The target was leucine-rich repeat-containing protein 20, isoform X1, from Amniota, and the sequence used may represent one domain of it. The site was mostly helical, combining small and hydrophobic residues with several charged ones. The binder was a 63-residue minibinder that met it with two helices. All structures and binding effects came from computation, not from measurement.

Target sequence: MQKRMGEAVARVARKVNDTVENKTDSLDLANCKLMTFPVGIYKAMRSVTEGIHRISLANNELKSITSRFVTTFSQLRELNLAGNYLHRLPEEITSLLHLRAIDLSRNRFRRFPEPLATVPSLETIDLEENEIAAPCCLCRGADGEVGVHGIAAEPQPAGQPRRPRGAAARPAPRPLRPAAVTRGAHP

Starting binder sequence: SEEEEEEELKILEKWLELLKEFYKEYVEEMKTKGFSEEKLSDAEGLKEEIKQAEEEIEKRRRR

The two are predicted to dock like this:
């Protein structure tokens, strides 16, 4: 069974065409059976990438996100990567100066994706249903006022002195508890 | 509907042409500036994307 790869190709072509022709600020490629981000999109959207503020790649088969994807869509405010096979993010994610929300739920992260800790505009990170171990003092999801979901329950207040239990422990900042999440999708 | 199917086919044909143009750009860049593992990987990805688009277009034209 070809798993309907031809139908997925048609969906991608239609979605990209609609975004380009309507000059919308969003690209919705959810449920497109993507194993990689299609390289052809960079050509097709060459003239409109700076206007794209929201991308969904939810429920695909992605194992990684390339640095090219991140640097091409430099104006992203929201990025939905839920329901893939991701376990890391490229360092270039730190260049998304306007990114406010990222959904990484239902992926394969085993540790907090450290580059996100330095994204200045980030307000919401969803990591529910990943593979993150939760040592009591080693939760590292929030830098100050960032709302982080899906890291193991806070068994101790953030801001406790380091209590390393593993090799990569470091102190978490003491965040305020997350404010309302504005992503629309909730685990 | 027959109109929606025709419109999707036109979109697919446009898509295929963009992929082919992009592939040519990669090949020409590698001829003039040398190649890298990244460019080769991108070119291989485009070949697969082109193949998939061609197969879907052919399937729809047979209907």
């Amino acid at each position: 069974m070809q798993k309907r790869m031809g139908e997925a190709v048609a969906r991608v072509a239609r979605k990209v065409n609609d975004t380009v022709e309507n000059k919308t600020d969003s690209l919705d490629l959810a449920n497109c059976k993507l194993m990689t981000f299609p390289v052809g999109i960079y050509k097709a959207m060459r003239s409109v990438t700076e206007g794209i503020h929201r991308i969904s790649l939810a429920n695909n088969e992605l194992k990684s996100i390339t640095s090219r994807f991140v640097t091409t869509f430099s104006q992203l405010r929201e990025l939905n990567l839920a329901g893939n096979y991701l376990h890391r993010l490229p360092e270039e994610i730190t260049s998304l100066l306007h990114l406010r929300a990222i959904d990484l739920s239902r992926n394969r992260f085993r540790r907090f994706p450290e580059p996100l800790a330095t994204v200045p505009s980030l307000e919401t990170i969803d990591l529910e249903e990943n593979e993150i171990a939760a040592p009591c003092c080693l939760c590292r999801g929030a830098d100050g006022e960032v709302g982080v979901h899906g890291i193991a329950a806070e068994p101790q207040p953030a801001g406790q002195p380091r209590r390393p239990r593993g090799a990569a422990a470091r102190p978490a900042p003491r965040p305020l508890r997350p404010a309302a999440v504005t992503r629309g999708a909730h685990p | 509907s027959e109109e929606e199917e025709e419109e999707e086919l036109k979109i697919l044909e446009k898509w295929l042409e963009l992929l082919k143009e992009f592939y040519k750009e990669y090949v020409e860049e590698m001829k003039t500036k040398g190649f890298s593992e990244e460019k080769l990987s991108d070119a291989e990805g485009l070949k697969e994307e082109i193949k998939q688009a061609e197969e879907e277009i052919e399937k729809r034209r047979r209907r």

Every mutation was in the binder, and each variant was compared with the parent sequence, the best design up to that point.

## Variant 1: Glu49Leu

As for Glu49Leu, the binder was predicted to end up binding far worse. Glu49, on helix 2, had rested against target Pro38 and hydrogen-bonded to the backbone of Val39 and Gly40. Leucine kept only the proline contact. It cannot form side-chain hydrogen bonds, which probably left those backbone groups without a partner.

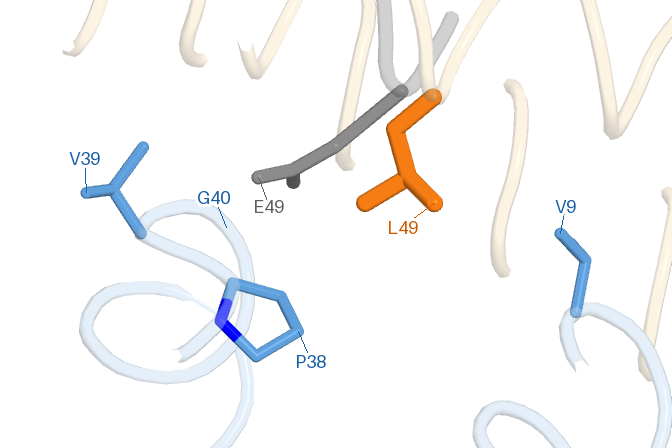
Glu49Leu beside target Pro38, Val39 and Gly40, with the old side chain gray, the new one orange and target residues blue. Dashes in these pictures mark polar contacts in a single prediction; the description keeps to bonds found in a majority of the models.

## Variant 2: Glu8Asp, Ile11Phe, Leu19Phe, Glu25Asn

This helix 1 variant was annotated as strongly affinity-lowering in the prediction. Asp8 preserved the salt bridge to target Arg14, and Phe19 still met Gly40. However, Phe11 lost isoleucine's contact with target Ala13, and neutral Asn25 gave up salt bridges to Lys43 and Arg46. Either loss could have contributed.

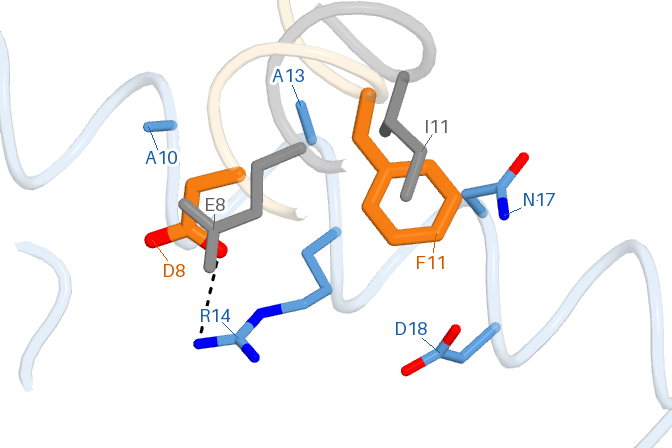
Ile11Phe and Glu8Asp near target Ala10, Ala13, Arg14 and Asn17.

## Variant 3: Phe22Asn

The computed affinity conferred by Phe22Asn exceeded that of the parent sequence. Phe22, on helix 1, had lain against target Val39, Tyr42 and Lys43, whereas asparagine touched only Lys43. A smaller polar residue may suit the charged surroundings, although the reduced contacts did not themselves explain the gain. Asn22 was carried forward.

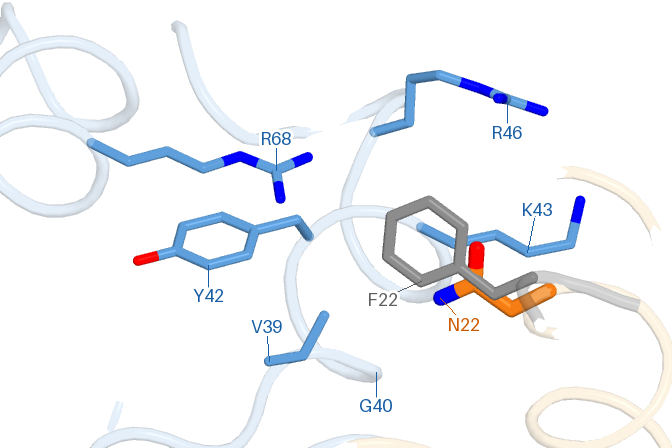
Phe22Asn near target Val39, Tyr42 and Lys43.

## Variant 4: Glu37Lys

With Glu37Lys, the binder was expected to bind about as well as before. Neither side chain at this helix 2 position made lasting contact with the target, which probably explains why charge reversal was tolerated. Glu37 was retained.

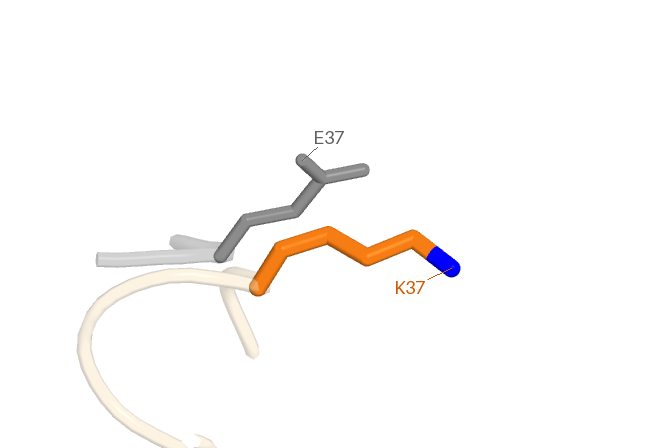
Glu37Lys, with no target residue close enough to be drawn.

## Variant 5: Lys14Ala, Leu19Phe, Leu46Met, Glu56Arg

The prediction classed this variant as strongly affinity-lowering, and its binding position could not be modelled reliably. In the parent sequence, Lys14 had hydrogen-bonded to target Asn17 and paired with target Glu21, neither of which alanine's side chain can do. Leu19, Leu46 and Glu56 had met target Gly40 (marginally), Val39 and Gly6, respectively. No single cause could be assigned.

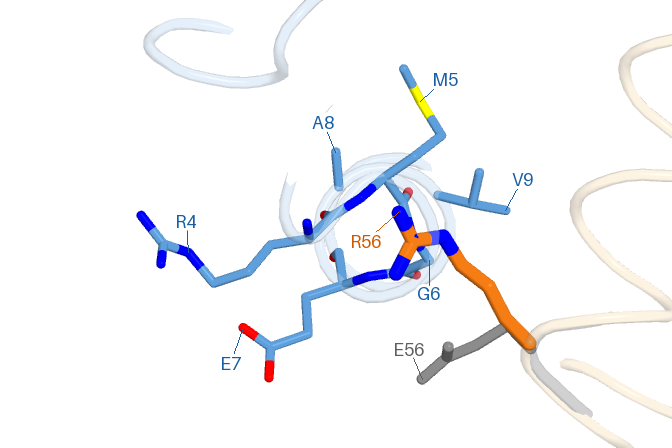
Glu56Arg near target Arg4, Gly6 and Glu7, with the variant laid onto the earlier design's pose.

## Variant 6: Glu21Arg, Glu25Leu, Leu46Pro, Glu56Val

The predicted affinity conferred by these mutations trailed that of the parent sequence by a wide margin, and no dependable complex emerged. Glu25Leu removed the charge that had paired with target Lys43, while Glu21Arg put a positive charge near that lysine. Proline may also have distorted helix 2 where Leu46 had covered target Val39.

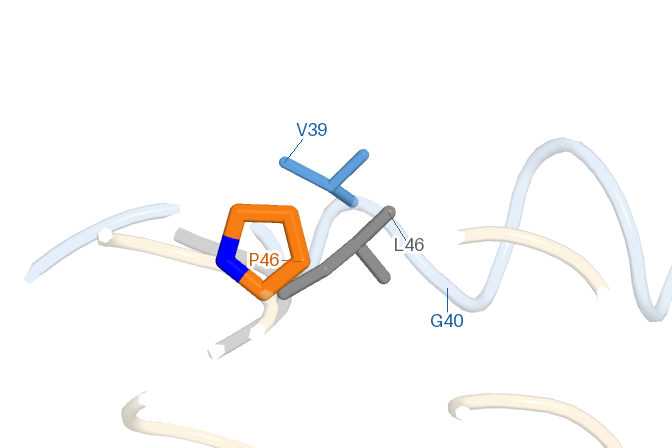
Leu46Pro near target Val39 and Gly40, with the variant laid onto the earlier design's pose.

## Variant 7: Tyr26Trp

As for Tyr26Trp, the modelled binder ended up binding worse. Tyr26, on helix 1, had lain against target Val39 and hydrogen-bonded to Arg68, while tryptophan held neither contact. The bulkier ring lacks a hydroxyl and apparently could not take tyrosine's place.

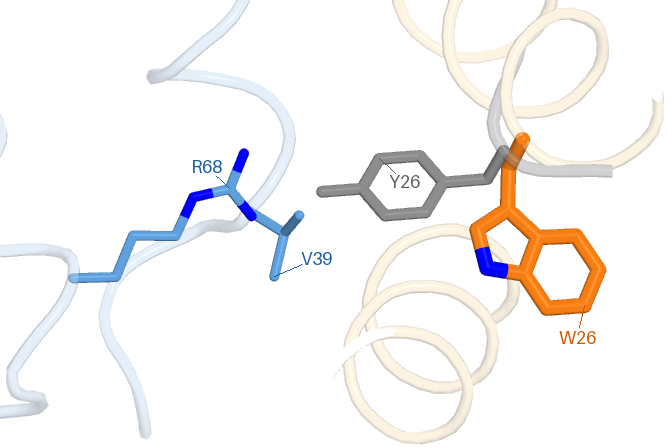
Tyr26Trp near target Val39 and Arg68.

## Variant 8: Asn22Glu, Asp42Trp, Glu49Val, Gln52Trp

This variant was computed to be strongly affinity-lowering, and its placement on the target was uncertain. Valine could not reproduce Glu49's hydrogen bonds to the target backbone, a plausible cause given variant 1. The tryptophans also added bulk where Asp42 had met target Val39 and Arg68, and Gln52 had met Met5 and Val9.

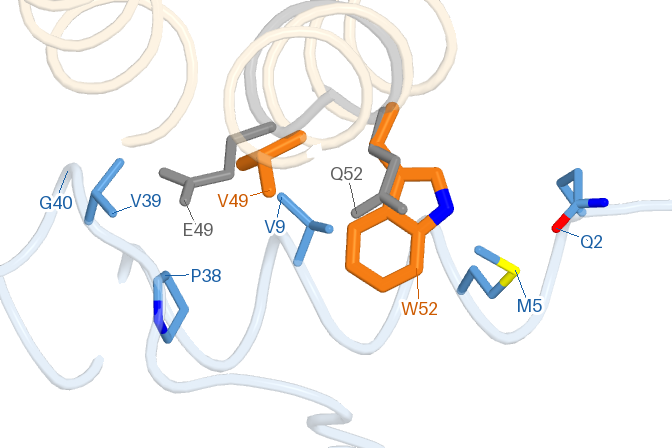
Glu49Val and Gln52Trp near target Met5, Val9, Pro38, Val39 and Gly40.

## Variant 9: Leu12Tyr, Asn22Leu, Glu25Lys, Ala53Ser

The expected affinity of this combination fell far below that of the parent sequence, with no trustworthy binding geometry. Glu25Lys replaced the salt-bridge partner of target Lys43 with a like charge, and Asn22Leu removed a polar group beside it. Tyrosine may also have been too large where Leu12 had touched target Ala10. These explanations could not be separated.

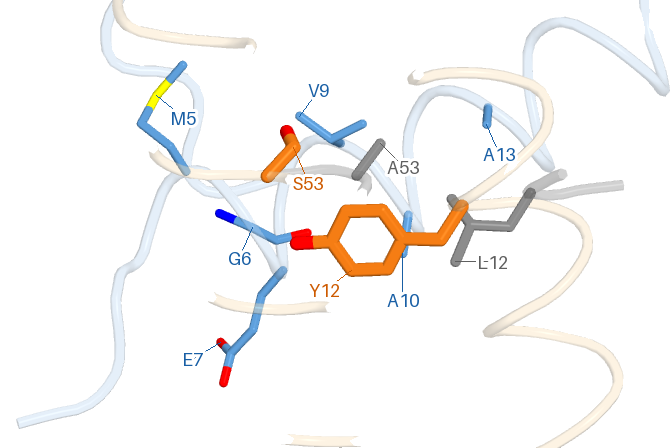
Leu12Tyr and Ala53Ser near target Gly6, Val9 and Ala10.

## Variant 10: Glu8Met, Lys10Arg, Leu18Val, Gly45Ala

With these mutations, the binder was predicted to bind better. Met8 traded a salt bridge to target Arg14 for packing against Ala10 and Arg14. Val18 kept leucine's contacts with target Lys43 and Ala44, Ala45 grazed Val39, and Arg10 stayed clear of the interface. Binder Trp15 gained target Ala44 but lost Val16, and Tyr26 left Val39.

A closer nonpolar fit may have helped, as may alanine's greater helix propensity than glycine's. No mutation could be credited alone, and all four were carried forward.

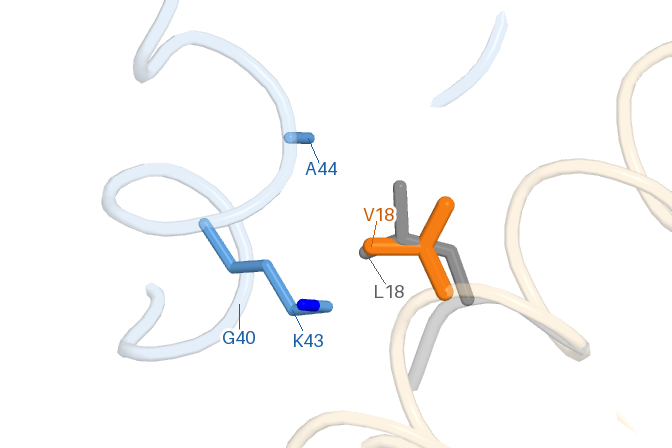
Leu18Val near target Gly40, Lys43 and Ala44.

## Variant 11: Ile11Ala, Lys14Tyr, Glu49Leu, Lys59Phe

This variant was annotated as sharply lowering predicted affinity. Ala11 no longer reached target Asn17, and Tyr14 lost lysine's bonds to target Asn17 and Glu21. Leu49 again forfeited the backbone hydrogen bonds. New interactions, including Phe59 against target Arg4, apparently did not offset these polar losses.

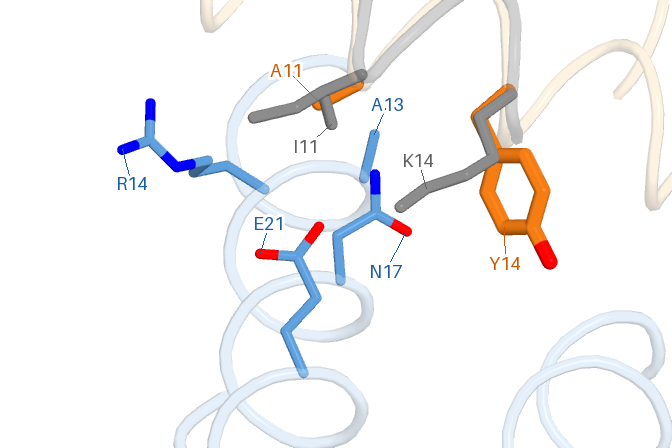
Ile11Ala and Lys14Tyr near target Ala13, Arg14, Asn17 and Glu21.

## Variant 12: Asn22Gln, Tyr26Phe, Asp42Glu, Glu56Arg

The modelled affinity conferred by this set trailed far behind that of the parent sequence. Phe26, lacking a hydroxyl, lost the hydrogen bond to target Arg68, and Glu42 kept its Arg68 salt bridge but left Val39. Gln22 added a hydrogen bond to the target's Val39 backbone, and Arg56 remained against Gly6. The missing hydroxyl may have mattered, but the contacts did not account for so large a drop.

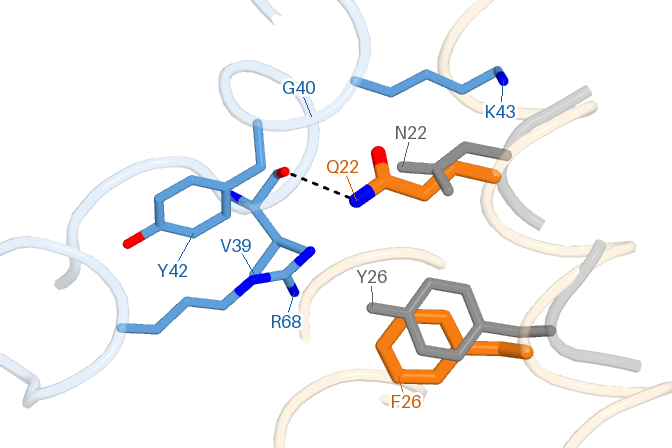
Asn22Gln and Tyr26Phe near target Val39, Lys43 and Arg68.

## Variant 13: Met8Gln, Tyr23Arg, Ser41Ala, Asp42Asn

Here the binder ended up with about the same predicted binding as before. Gln8 lost methionine's contact with target Arg14 but stayed against Ala10 and hydrogen-bonded to its backbone. Asn42 kept target Val39 without the Arg68 salt bridge, suggesting that this charge pair was dispensable. Positions 23 and 41 remained outside the interface, and the parent sequence was kept.

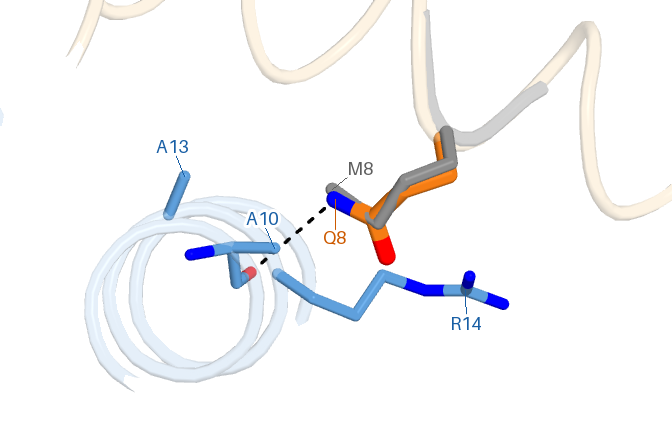
Met8Gln near target Ala10, Ala13 and Arg14.

## Variant 14: Glu4Asp, Glu21Tyr, Asn22Gln, Glu55Trp

The prediction marked this variant as affinity-lowering. Asp4 lost a marginal contact with target Arg14, and Trp55 gained one with Gln2. Tyr21 and Gln22 stayed against target Lys43, with Gln22 again bonding to the Val39 backbone, but binder Glu25 no longer packed on that lysine. Less negative charge near Lys43 may have contributed, although the contacts gave no clear explanation.

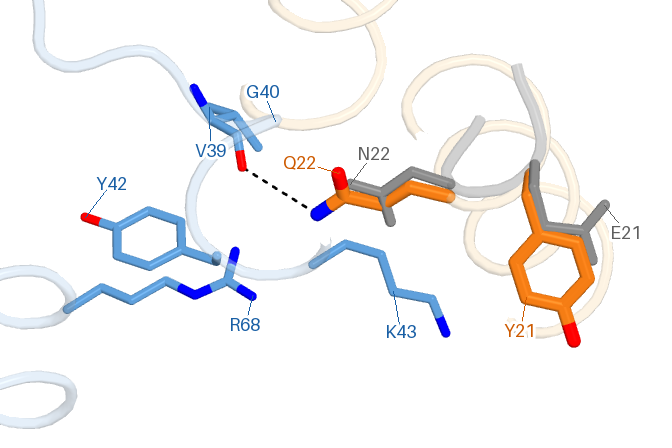
Asn22Gln and Glu21Tyr near target Val39, Tyr42 and Lys43.

## Variant 15: Tyr26Ala

The computed affinity conferred by Tyr26Ala was below that of the parent sequence. The hydrogen bond to target Arg68 disappeared, and binder Glu21 and Glu25 stopped packing against Lys43. Since both a larger and a smaller replacement had fared worse, tyrosine's reach and hydroxyl probably mattered more than bulk.

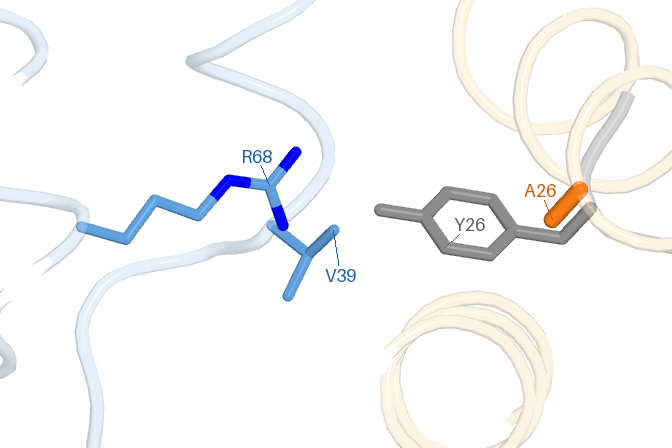
Tyr26Ala near target Val39 and Arg68.

## Variant 16: Asp42Gly

As for Asp42Gly, the binder was expected to bind about as well as before. Glycine lost the salt bridge to target Arg68 and only brushed Val39. This single mutation supported the inference from variant 13 that the charge pair added little. Asp42 was nevertheless retained.

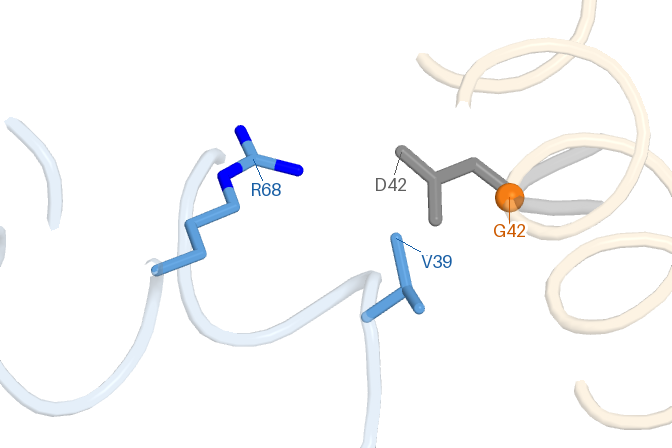
Asp42Gly near target Val39 and Arg68.

## Variant 17: Ile11Tyr

Variant Ile11Tyr was predicted to be affinity-lowering. Tyrosine touched target Ala13, Arg14 and Asn17, as isoleucine had, but binder Val18 lost contact with Lys43 and Leu12 gained Val9. The larger ring may have shifted helix 1, although the local contacts did not reveal the cause.

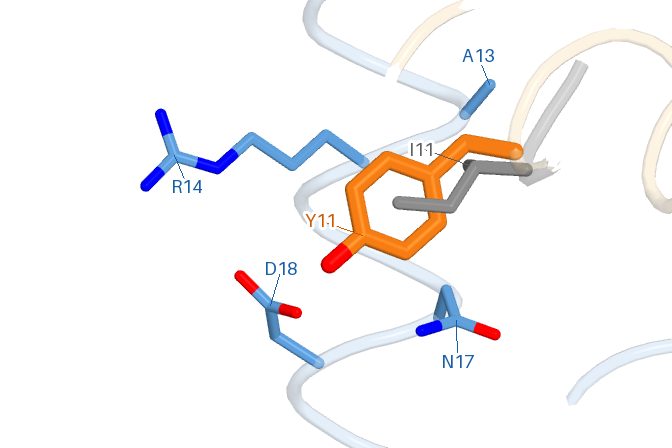
Ile11Tyr near target Ala13, Arg14 and Asn17.

## Variant 18: Trp15Phe, Glu21Gln, Tyr26Glu, Gln52Phe

The modelled affinity conferred by these mutations trailed that of the parent sequence. Trp15 had spanned target Ala13, Gly40, Ile41 and Ala44, whereas the smaller phenylalanine reached only Ala13. Glu26 exchanged the hydrogen bond to target Arg68 for a salt bridge to Lys43, which Gln21 and Glu25 no longer engaged. Phe52 kept target Met5 but lost Val9. Reduced central packing was a likely contributor, though it was not isolated.

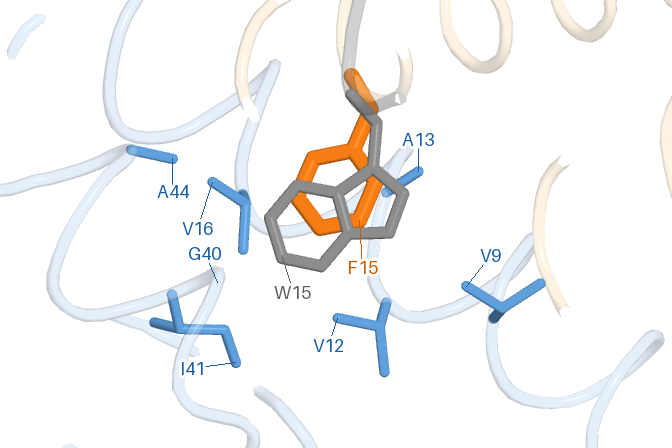
Trp15Phe near target Ala13, Gly40, Ile41 and Ala44.

## Final design and target preferences

The best design was variant 10, carrying Glu8Met, Lys10Arg, Leu18Val, Phe22Asn and Gly45Ala. It was predicted to bind far better than the starting design, with a confidently modelled interface.

Final binder sequence: SEEEEEEMLRILEKWLEVLKENYKEYVEEMKTKGFSEEKLSDAEALKEEIKQAEEEIEKRRRR

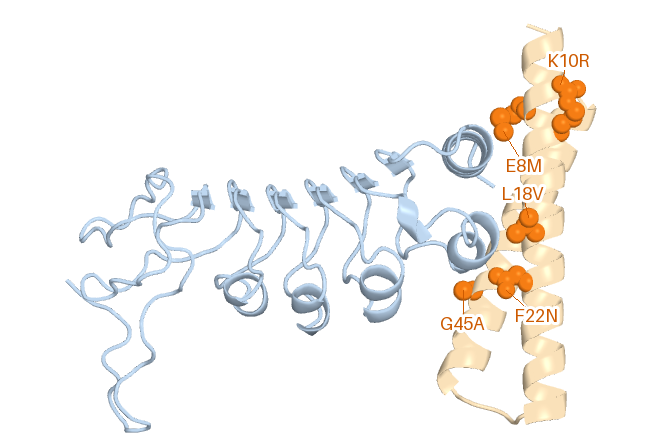
The final complex, with the target pale blue, the binder pale orange and side chains that differ from the start shown as orange spheres.

The predictions favored a nonpolar center with well-placed polar groups around it. Single mutations gave the clearest guidance on binder positions: glutamate at 49 to hydrogen-bond to the target's Val39 and Gly40 backbone, tyrosine at 26 to reach Arg68, compact isoleucine rather than tyrosine at 11, and asparagine rather than phenylalanine at 22.

Evidence from combined mutations was less direct. It favored the large ring of binder Trp15 between target Ala13 and Ile41, flanked by aliphatic Leu12 and Val18, with Leu46 covering target Val39. It also favored complementary charges, with binder Lys14 facing target Glu21 and binder Glu25 facing target Lys43. Binder position 8 accepted methionine or glutamine, and positions 37 and 42 tolerated a change of charge.

The predictions argued against hydrophobic replacements for Glu49, loss of the Tyr26 hydroxyl and aromatic bulk at position 11. More tentatively, they disfavored positive charge beside target Lys43 and proline within helix 2.